The starting design is an antibody Fv modelled against a bacterial PadR family transcription regulator, where it sits across the target's strands and the adjoining loops and helices. All structures and binding effects described here are computed, and none is an experimental measurement.

Target: MDTKNDKWHTQLRKGTFELAILLLLKNDAMYGYQITKKLQEDSSFPIADGSIYPILRRMSANGWIGSFKEEHEGRSRKYYYLTDAGKEISEDRWNEFLTVYSFLNNLQAGGE

Starting design: VH: EVTLKESGPALVKPTQTLTLTCTFSGFSLSSPSVIVGWIRQPPGKALEWLANILGLIRKYYNPSLKNRLTISKDTSKNQVVLTMTNMDPVDTATYYCARLLLGYIAVWGQGTMVTVSS VL: DIQMTQSPSSLSASVGDRVTITCLASEDIDNQLAWYQQKPGKAPKLLIYAASTLQSGVPSRFSGSGSGTDYTLTISSLQPEDFATYYCQQYVTMIHTFGGGTKVEIK

Here is the predicted structure of the unmutated complex.
């Protein structure tokens, strides 16, 4: 089966892109291109240039991330950082992810 | 609820270093998302922003004072510390610590008056 | 850094008056603007954030408006407890700046 014609990869990542971004912001603020580049370094989260910004806009509207402008290499860039609400949702979603993983892992192992 | 309390000397001599401590209650500073700021107000004058710390690493200072200011977090004591060197009588002010949400000041401390005189 | 020019520096008004205070930023601050109220001998108190969002517990006679570089705080019907000094503050960057303040005095 040619997995590149299957929406499986897109659907699997759709619910986890936000979690990946929350985890990247765990230790420091990052600007959008920096986040995109970090995700692109790992083939597990292939993302097209510029497609992160709708996700960031949604996360900001939910109050999970804040932002500020700061100059970097002569350019004004928008940096994003984790809020307290974002930290809480990151922990909740990580735990939910582990619950789903454990259920699937039990099925895969045969449930003996 | 979140509360903040400033502590430090009420009187400082010119050229001395001022150290102010902000102690938080009802809220943990160990979160990397927390923003804490310092603001001062000379008697009868406007508010002047001094410094912000975002998480543990990102520190921001008023450009006109940046060589005199140091901000840090002590997460084990749930405290933020501001140090200001080479105090001068013009630095006489009430000093406030603050907890920021999304960049704006959501909670102000009660303030501590610092007088700089011989 | 971003300069904030607040006007007027003081005004006299009577109870029941409509009061407007303006804040001009030296560049676009994208509605990242807060308003604070300060009474003598007390710490400031947040009134409005994001240019127009009223903080919980603040009376509805307070409102904020504006965009870009021009922002306004309005008190629709001044009350005795509203005689205070008001400050705007930009937070579009982590290098914050306050306006010079507006003292609202009883006429």
């Amino acid at each position: 089966m040619d997995t590149k014609n299957d929406k499986w990869h897109t659907q699997l990542r759709k619910g986890t892109f936000e979690l990946a971004i929350l985890l990247l912001l765990k230790n420091d603020a990052m600007y959008g291109y920096q986040i995109t580049k970090k995700l692109q370094e790992d083939s597990s989260f292939p993302i097209a240039d510029g497609s992160i910004y709708p996700i960031l806009r949604r996360m900001s509207a939910n109050g999970w991330i804040g932002s500020f402008k700061e100059e970097h290499e002569g350019r004004s860039r928008k940096y994003y950082y984790l809020t307290d609400a974002g930290k809480e949702i990151s922990e909740d979603r990580w735990n939910e992810f582990l619950t789903v993983y454990s259920f699937l892992n039990n099925l895969q192992a045969g449930g003996e | 609820e979140v509360t903040l309390k400033e502590s430090g000397p009420a009187l400082v001599k010119p050229t001395q270093t001022l150290t102010l401590t902000c102690t938080f209650s009802g809220f943990s500073l160990s979160s990397p998302s927390v923003i804490v700021g310092w603001i001062r107000q000379p008697p009868g004058k406007a508010l002047e922003w001094l410094a912000n710390i975002l998480g543990l690493i990102r520190k921001y200072y008023n450009p006109s004072l940046k060589n005199r200011l140091t901000i840090s977090k002590d997460t084990s004591k749930n405290q933020v510390v501001l140090t200001m060197t080479n105090m001068d009588p013009v630095d006489t002010a009430t000093y406030y610590c603050a907890r920021l949400l999304l960049g704006y000041i959501a909670v102000w401390g009660q303030g501590t008056m610092v007088t700089v005189s011989s | 850094d971003i300069q904030m020019t607040q006007s007027p520096s003081s005004l006299s008004a009577s109870v029941g008056d409509r009061v407007t205070i303006t804040c001009l930023a030296s560049e676009d601050i994208d509605n990242q603007l807060a308003w604070y109220q300060q009474k003598p001998g007390k710490a400031p108190k947040l009134l409005i954030y994001a240019a127009s969002t009223l903080q919980s517990g603040v009376p509805s006679r307070f409102s904020g408006s504006g965009s870009g570089t021009d922002y306004t705080l309005t008190i629709s019907s001044l009350q005795p407890e509203d005689f205070a000094t008001y400050y705007c503050q930009q937070y579009v960057t982590m290098i914050h700046t306050f306006g010079g303040g507006t003292k609202v005095e009883i006429k």

Numbering is sequential along each chain. Heavy-chain Arg58 forms salt bridges with target Asp28 and Glu70, Tyr60 beside it hydrogen-bonds to that glutamate, and heavy-chain Arg99 pairs with target Asp84. Heavy-chain Ile35 and Leu54 cover the aromatic patch of target Phe68 and Tyr81, while CDR-H1 lies along target Thr83, Asp84 and Lys87. CDR-L3 meets target Phe68 and Lys69.

## Variant 1

The mutations are heavy-chain P32G and L101A with light-chain V92D. Pro32 rests on target Lys26 and Lys87, Leu101 has no lasting contact, and Val92 lies against target Lys69, their backbones hydrogen-bonded.

The variant comes out ahead in the prediction and becomes the incumbent, the design on which further mutations are made. Asp92 keeps the valine's contacts and adds a salt bridge to Lys69, a plausible but unisolated contribution. Gly32 loses the proline's contacts, and the heavy-chain Gly103 backbone gains a hydrogen bond to target Tyr81.

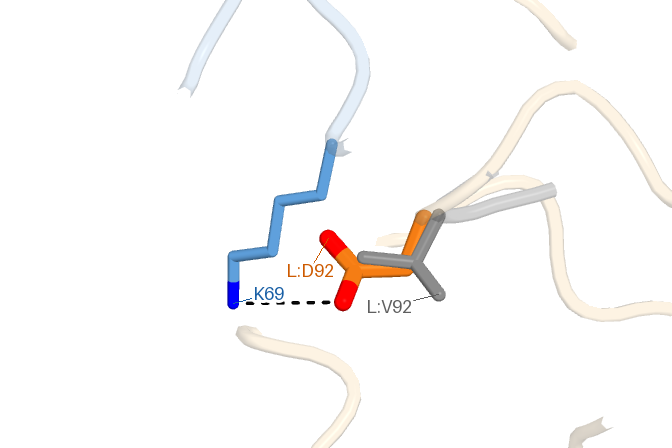
Light-chain V92D beside target Lys69, with the old side chain gray, the new one orange and the target blue. Throughout, dashed lines are the polar contacts of just the one model drawn; the text goes by what most predictions agree on, which may be fewer bonds.

## Variant 2

Heavy-chain S33I and I57R replace a serine that now leans on target Leu82 and an isoleucine with no steady partner.

This is expected to be a weaker binder, and the incumbent stays. Ile33 lies against target Lys26, Asn27 and Asp28, while Arg57 finds no partner. These contacts do not explain the decline.

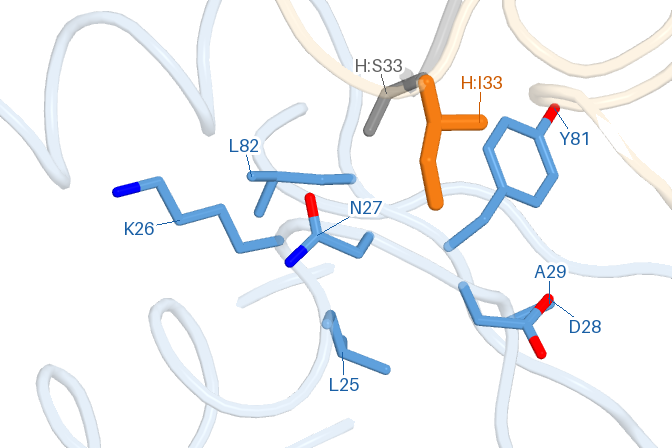
Heavy-chain S33I with target Lys26, Asn27, Asp28 and Leu82.

## Variant 3

Heavy-chain S33T and A101L accompany light-chain D92I. Ser33 touches target Leu82, Ala101 has no stable contact, and Asp92 pairs with target Lys69.

The set is predicted to be neutral and is not kept. Thr33 adds a hydrogen bond to target Asp84, perhaps offsetting the loss of the Lys69 salt bridge and of the bond from heavy-chain Gly103 to target Tyr81.

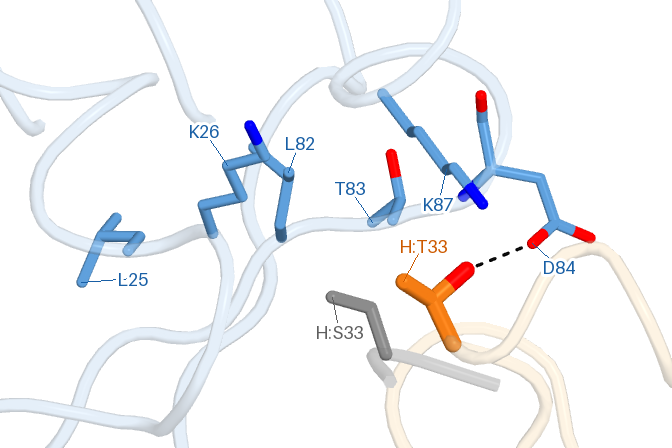
Heavy-chain S33T with target Leu82 and Asp84.

## Variant 4

Heavy-chain Y60R replaces the tyrosine that contacts target Phe68 and hydrogen-bonds to Glu70. Light-chain D92S replaces the acid paired with target Lys69.

The variant comes out far behind in the prediction. Arg60 forms a salt bridge with Glu70, and Ser92 keeps only the backbone bond, although light-chain Glu27 now pairs with Lys69. New charge pairs apparently cannot make up for the tyrosine, the aspartate or both.

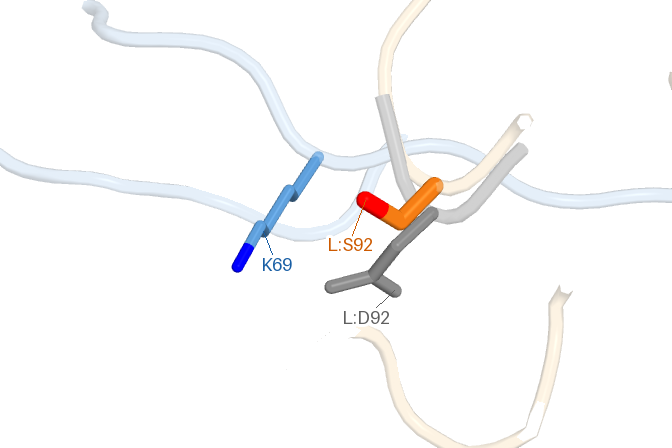
Light-chain D92S beside target Lys69.

## Variant 5

The heavy chain takes S31D, S33I and L102N. Ser31 grazes target Lys87, Ser33 rests on target Leu82, and Leu102 skims target Ile65, Gly66, Tyr81 and Thr83.

The combination is predicted to be beneficial and becomes the incumbent. Asp31 remains peripheral, Ile33 again meets target Lys26 through Asp28, and Asn102 settles on Thr83 with its backbone bonded to Tyr81. Light-chain Glu27 and Asp28 engage target Lys69, and light-chain Gln32 bonds to the backbone of target Ser67. Since variant 2 also carries S33I, the accompanying mutations probably make the difference.

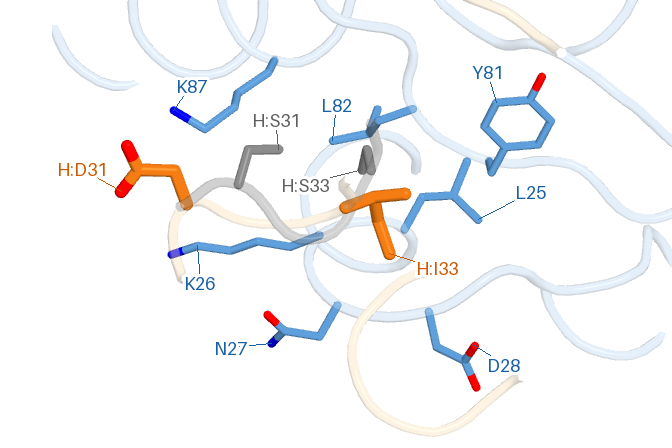
Heavy-chain S33I and S31D with target Lys26, Asn27, Asp28 and Lys87.

## Variant 6

Heavy-chain Y60N joins light-chain D92W and M94W. The outgoing residues contact target Glu70, Lys69 and Phe68, respectively.

This is expected to be a much weaker binder and is dropped. No reliable binding arrangement emerges, so new contacts cannot be read. Changing the partners of consecutive strand residues, with bulky tryptophans among the replacements, may disrupt the fit.

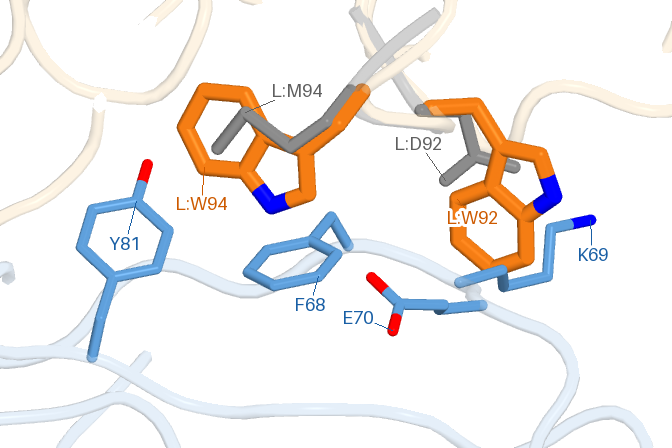
Light-chain D92W and M94W laid onto the incumbent's pose, near target Phe68, Lys69 and Glu70.

## Variant 7

The mutations are heavy-chain I33D, R58S and G103S. Ile33 touches target Lys26 through Asp28, Arg58 bridges target Asp28 and Glu70, and the Gly103 backbone bonds to target Tyr81.

They are predicted to be strongly deleterious, and the Fv cannot be placed with confidence. Removing a positive charge and adding a negative one near target Asp28 is a possible cause.

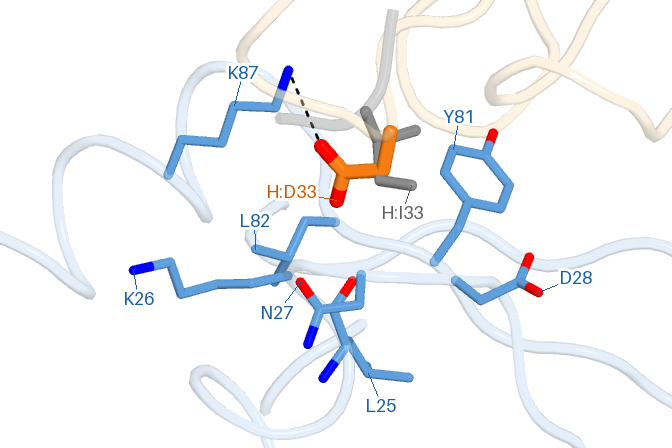
Heavy-chain I33D with target Lys26, Asn27 and Asp28.

## Variant 8

Heavy-chain I57E and R58I come with light-chain D28Y. Ile57 brushes target Asp28, and Arg58 supplements its salt bridges by lying on target Ala29 and Tyr79. The light-chain Asp28 backbone bonds to target Lys69.

The prediction puts this variant far behind, with no trustworthy pose. Loss of Arg58 is shared with variant 7, which suggests that it anchors the interface, though neither variant isolates it.

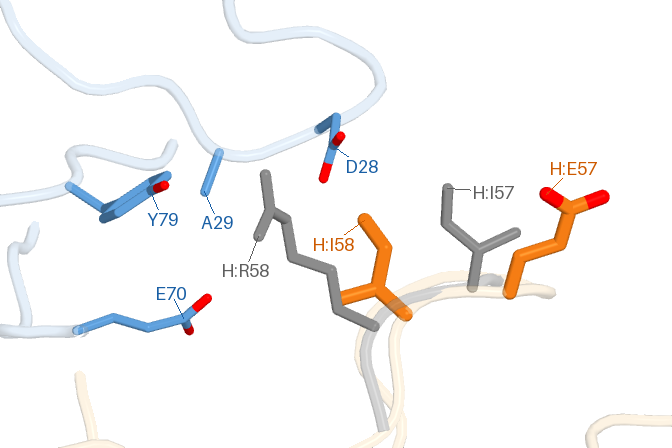
Heavy-chain R58I and I57E laid onto the incumbent's pose, near target Asp28, Ala29, Glu70 and Tyr79.

## Variant 9

Heavy-chain I33T, Y60H and N102L alter the residues facing, in turn, target Lys26 through Asp28, Glu70, and Tyr81 with Thr83.

A much weaker binder is expected, so the incumbent holds. Thr33 shifts to target Leu82, Thr83 and Asp84, and Leu102 lacks the backbone bond to Tyr81. His60 still hydrogen-bonds to Glu70 but loses the tyrosine's packing, and light-chain Glu27 and Asp28 release target Lys69. The cost may be spread across these losses.

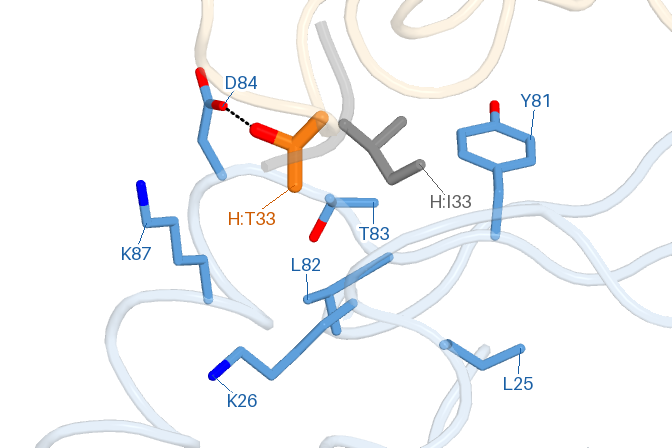
Heavy-chain I33T with target Leu82, Thr83 and Asp84.

## Variant 10

Heavy-chain I33Y is combined with light-chain D92L and T93M. Ile33 sits by target Asn27 and its neighbors, Asp92 pairs with target Lys69, and Thr93 only skims target Phe68 and Lys69.

The set is predicted to be strongly deleterious. Tyr33 spreads over target Leu82 through Asp84 and Lys87. Leu92 and Met93 both touch Lys69, but that lysine loses its salt bridges, and heavy-chain Arg58 no longer pairs with target Glu70. Nonpolar contact may be an inadequate substitute in this combination.

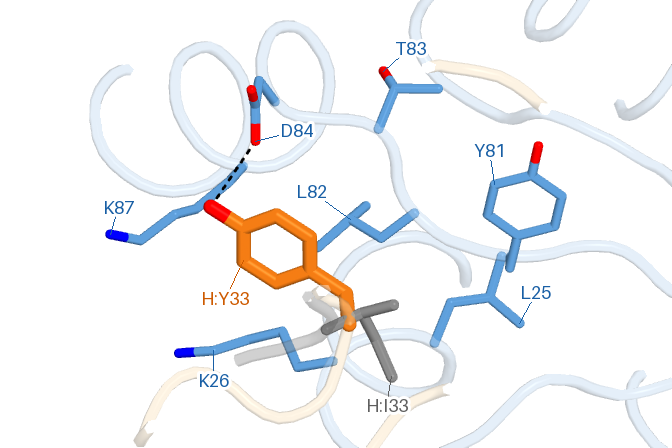
Heavy-chain I33Y with target Leu82, Thr83, Asp84 and Lys87.

## Variant 11

Heavy-chain I33F accompanies light-chain Y91W and D92P. Ile33 contacts target Lys26 through Asp28, Tyr91 grazes target Ser67, and Asp92 holds target Lys69.

The variant falls far behind in the prediction. Phe33 reaches target Asp28, Ala29 and Tyr81, while Trp91 has no steady partner. Pro92 keeps the backbone bond, but Lys69 is again left without its acidic partners, which plausibly contributes.

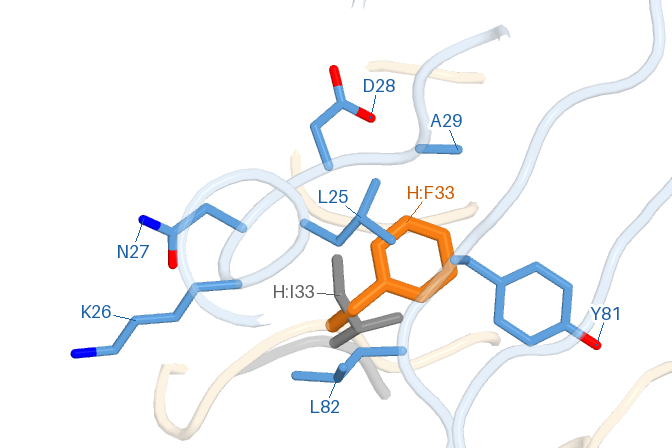
Heavy-chain I33F with target Lys26, Asp28, Ala29 and Tyr81.

## Variant 12

Heavy-chain Y60N and G103L change the residues hydrogen-bonded to target Glu70 and Tyr81, respectively.

The result is expected to be a far weaker binder. Leu103 keeps its backbone bond and lies on target Phe68 and Tyr81, but heavy-chain Leu54 leaves Phe68, and Asn60 makes no lasting contact. Every replacement of Tyr60 accompanies a large predicted decline, suggesting that its reach and ring matter, although it is never changed alone.

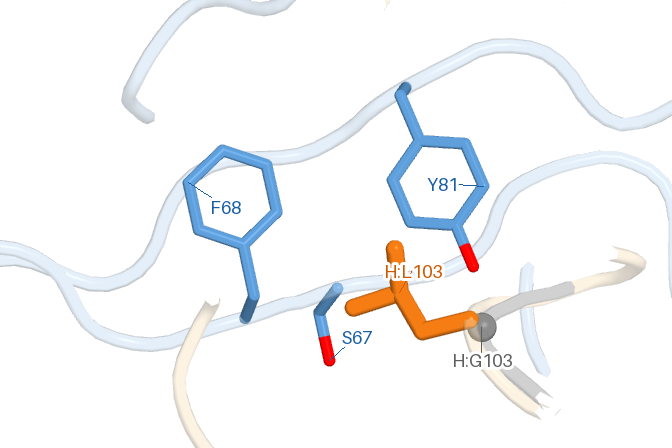
Heavy-chain G103L with target Ser67, Phe68 and Tyr81.

## Variant 13

Heavy-chain I57N and R99Y replace an isoleucine at the fringe of target Asp28 and the arginine paired with target Asp84.

The pair is predicted to be neutral, leaving the incumbent in place. Tyr99 lies against Asp84 and hydrogen-bonds to it, which may stand in for the salt bridge. Asn57 has no stable contact. Heavy-chain Arg58 loses its bridge to target Glu70, so that particular link appears dispensable here.

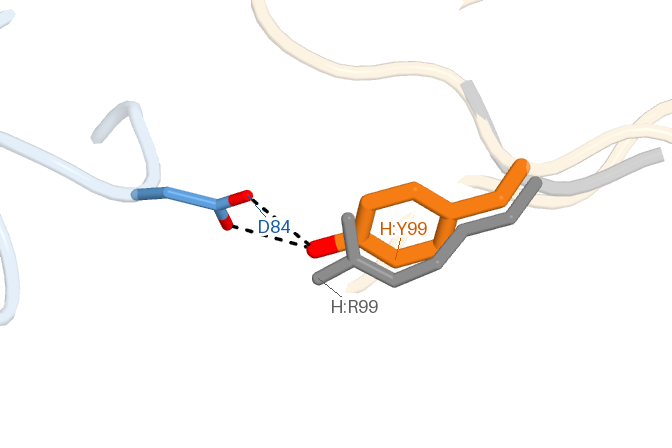
Heavy-chain R99Y beside target Asp84.

## Variant 14

Heavy-chain V34T and L100P alter residues that make no steady contact with the target.

The variant is expected to be a stronger binder and becomes the incumbent. Thr34 only brushes target Lys87, and Pro100 has no partner. However, heavy-chain Ile33 leaves target Asn27 and gains a backbone hydrogen bond to Lys87, while light-chain Thr93 closes on target Lys69. The benefit is probably indirect, perhaps through loop shape or the stiffness of proline.

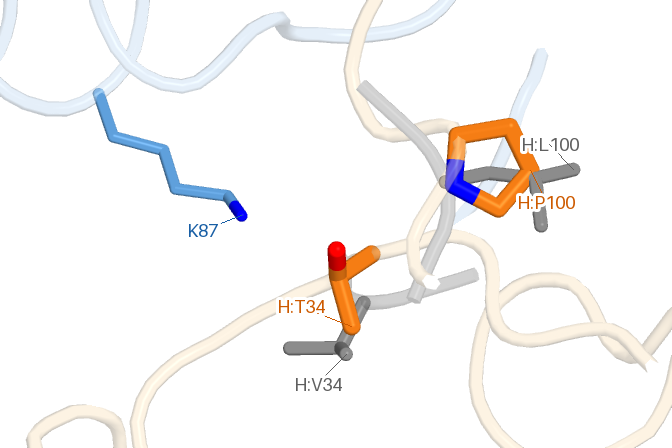
Heavy-chain V34T and L100P with target Lys87.

## Variant 15

The mutations are heavy-chain I33D and T34Q with light-chain T93W. Ile33 contacts target Asp28 and Lys87, Thr34 grazes that lysine, and Thr93 rests on target Lys69.

They are predicted to be strongly deleterious. Asp33 and Gln34 make only glancing contacts. Trp93 covers target Lys69 through Glu71, but light-chain Glu27 and Asp28 let go of Lys69. As in variant 7, an acid at heavy-chain position 33 may be poorly suited to nearby target Asp28.

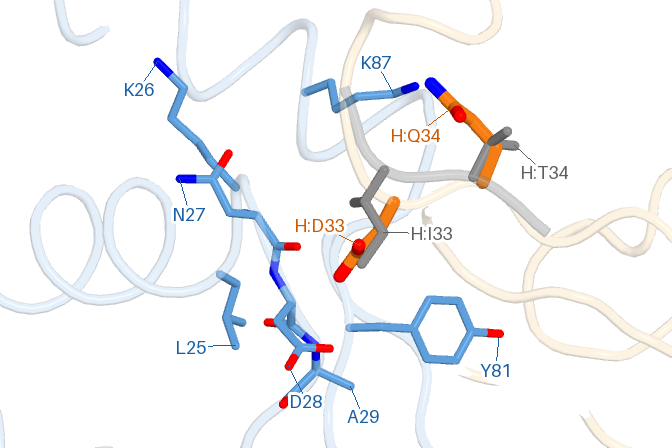
Heavy-chain I33D and T34Q with target Lys26, Asp28 and Lys87.

## Variant 16

Heavy-chain T34V and A101L restore the starting residues at these positions. Thr34 lightly touches target Lys87, and Ala101 skims target Tyr81 through Asp84.

The variant comes out behind in the prediction and is not kept. Val34 loses contact, Leu101 only grazes Asp84, and heavy-chain Ile33 gives up its bond to Lys87. With heavy-chain Pro100 still present, that bond seems to follow Thr34, though the larger Leu101 may share the cost.

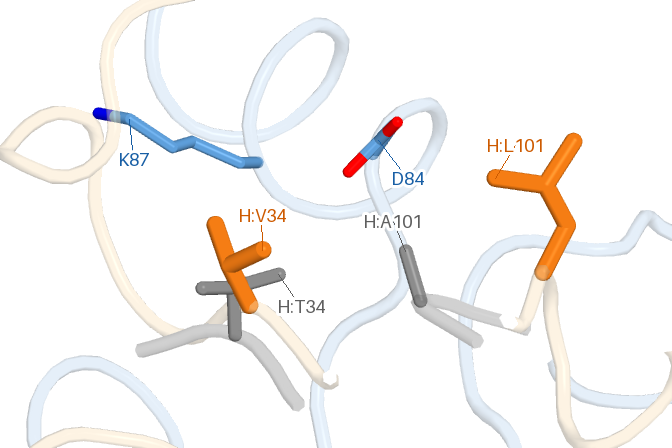
Heavy-chain A101L and T34V with target Asp84 and Lys87.

## The final design

Variant 14 is the overall best: VH: EVTLKESGPALVKPTQTLTLTCTFSGFSLSDGITIVGWIRQPPGKALEWLANILGLIRKYYNPSLKNRLTISKDTSKNQVVLTMTNMDPVDTATYYCARPANGYIAVWGQGTMVTVSS VL: DIQMTQSPSSLSASVGDRVTITCLASEDIDNQLAWYQQKPGKAPKLLIYAASTLQSGVPSRFSGSGSGTDYTLTISSLQPEDFATYYCQQYDTMIHTFGGGTKVEIK

It carries heavy-chain S31D, P32G, S33I, V34T, L100P, L101A and L102N with light-chain V92D. It comes out far ahead of the start in the prediction, and its interface is modelled with confidence.

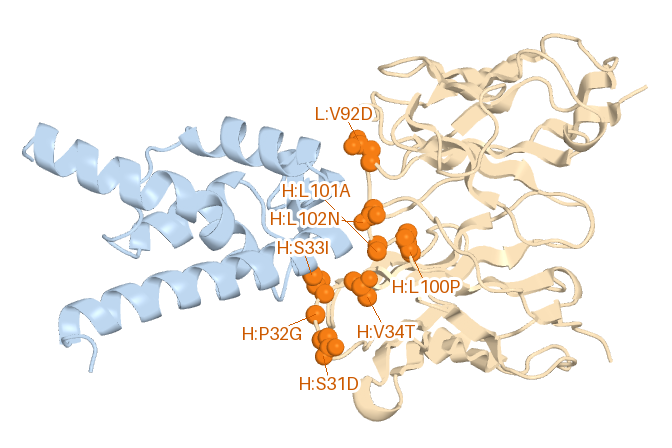
The final complex, with the target pale blue, the binder pale orange and side chains that differ from the start as orange spheres.

## What this target wants

Because the mutations come in groups, preferences at single positions are inferences. In the heavy chain, the predictions favor a long, positive Arg58 at target Asp28 and Glu70, and an aromatic hydrogen-bond donor, Tyr60, at that glutamate. Target Asp84 accepts arginine or tyrosine at heavy-chain position 99. Target Phe68 and Tyr81 take nonpolar cover from heavy-chain Ile35 and Leu54 and light-chain Met94.

In the light chain, the favored design meets lysines with acids: Glu27 and Asp92 at target Lys69, and Asp30 at target Lys78. Loop residues with little direct contact also appear to matter, with heavy-chain Gly32, Thr34, Pro100 and Ala101 favored alongside Ile33 and Asn102.

The predictions argue against replacing heavy-chain Arg58 or Tyr60, placing aspartate or an aromatic ring at heavy-chain position 33, or adding tryptophans to CDR-L3. They tend to favor preserving the polar network around target Lys69 over adding bulk for extra contact.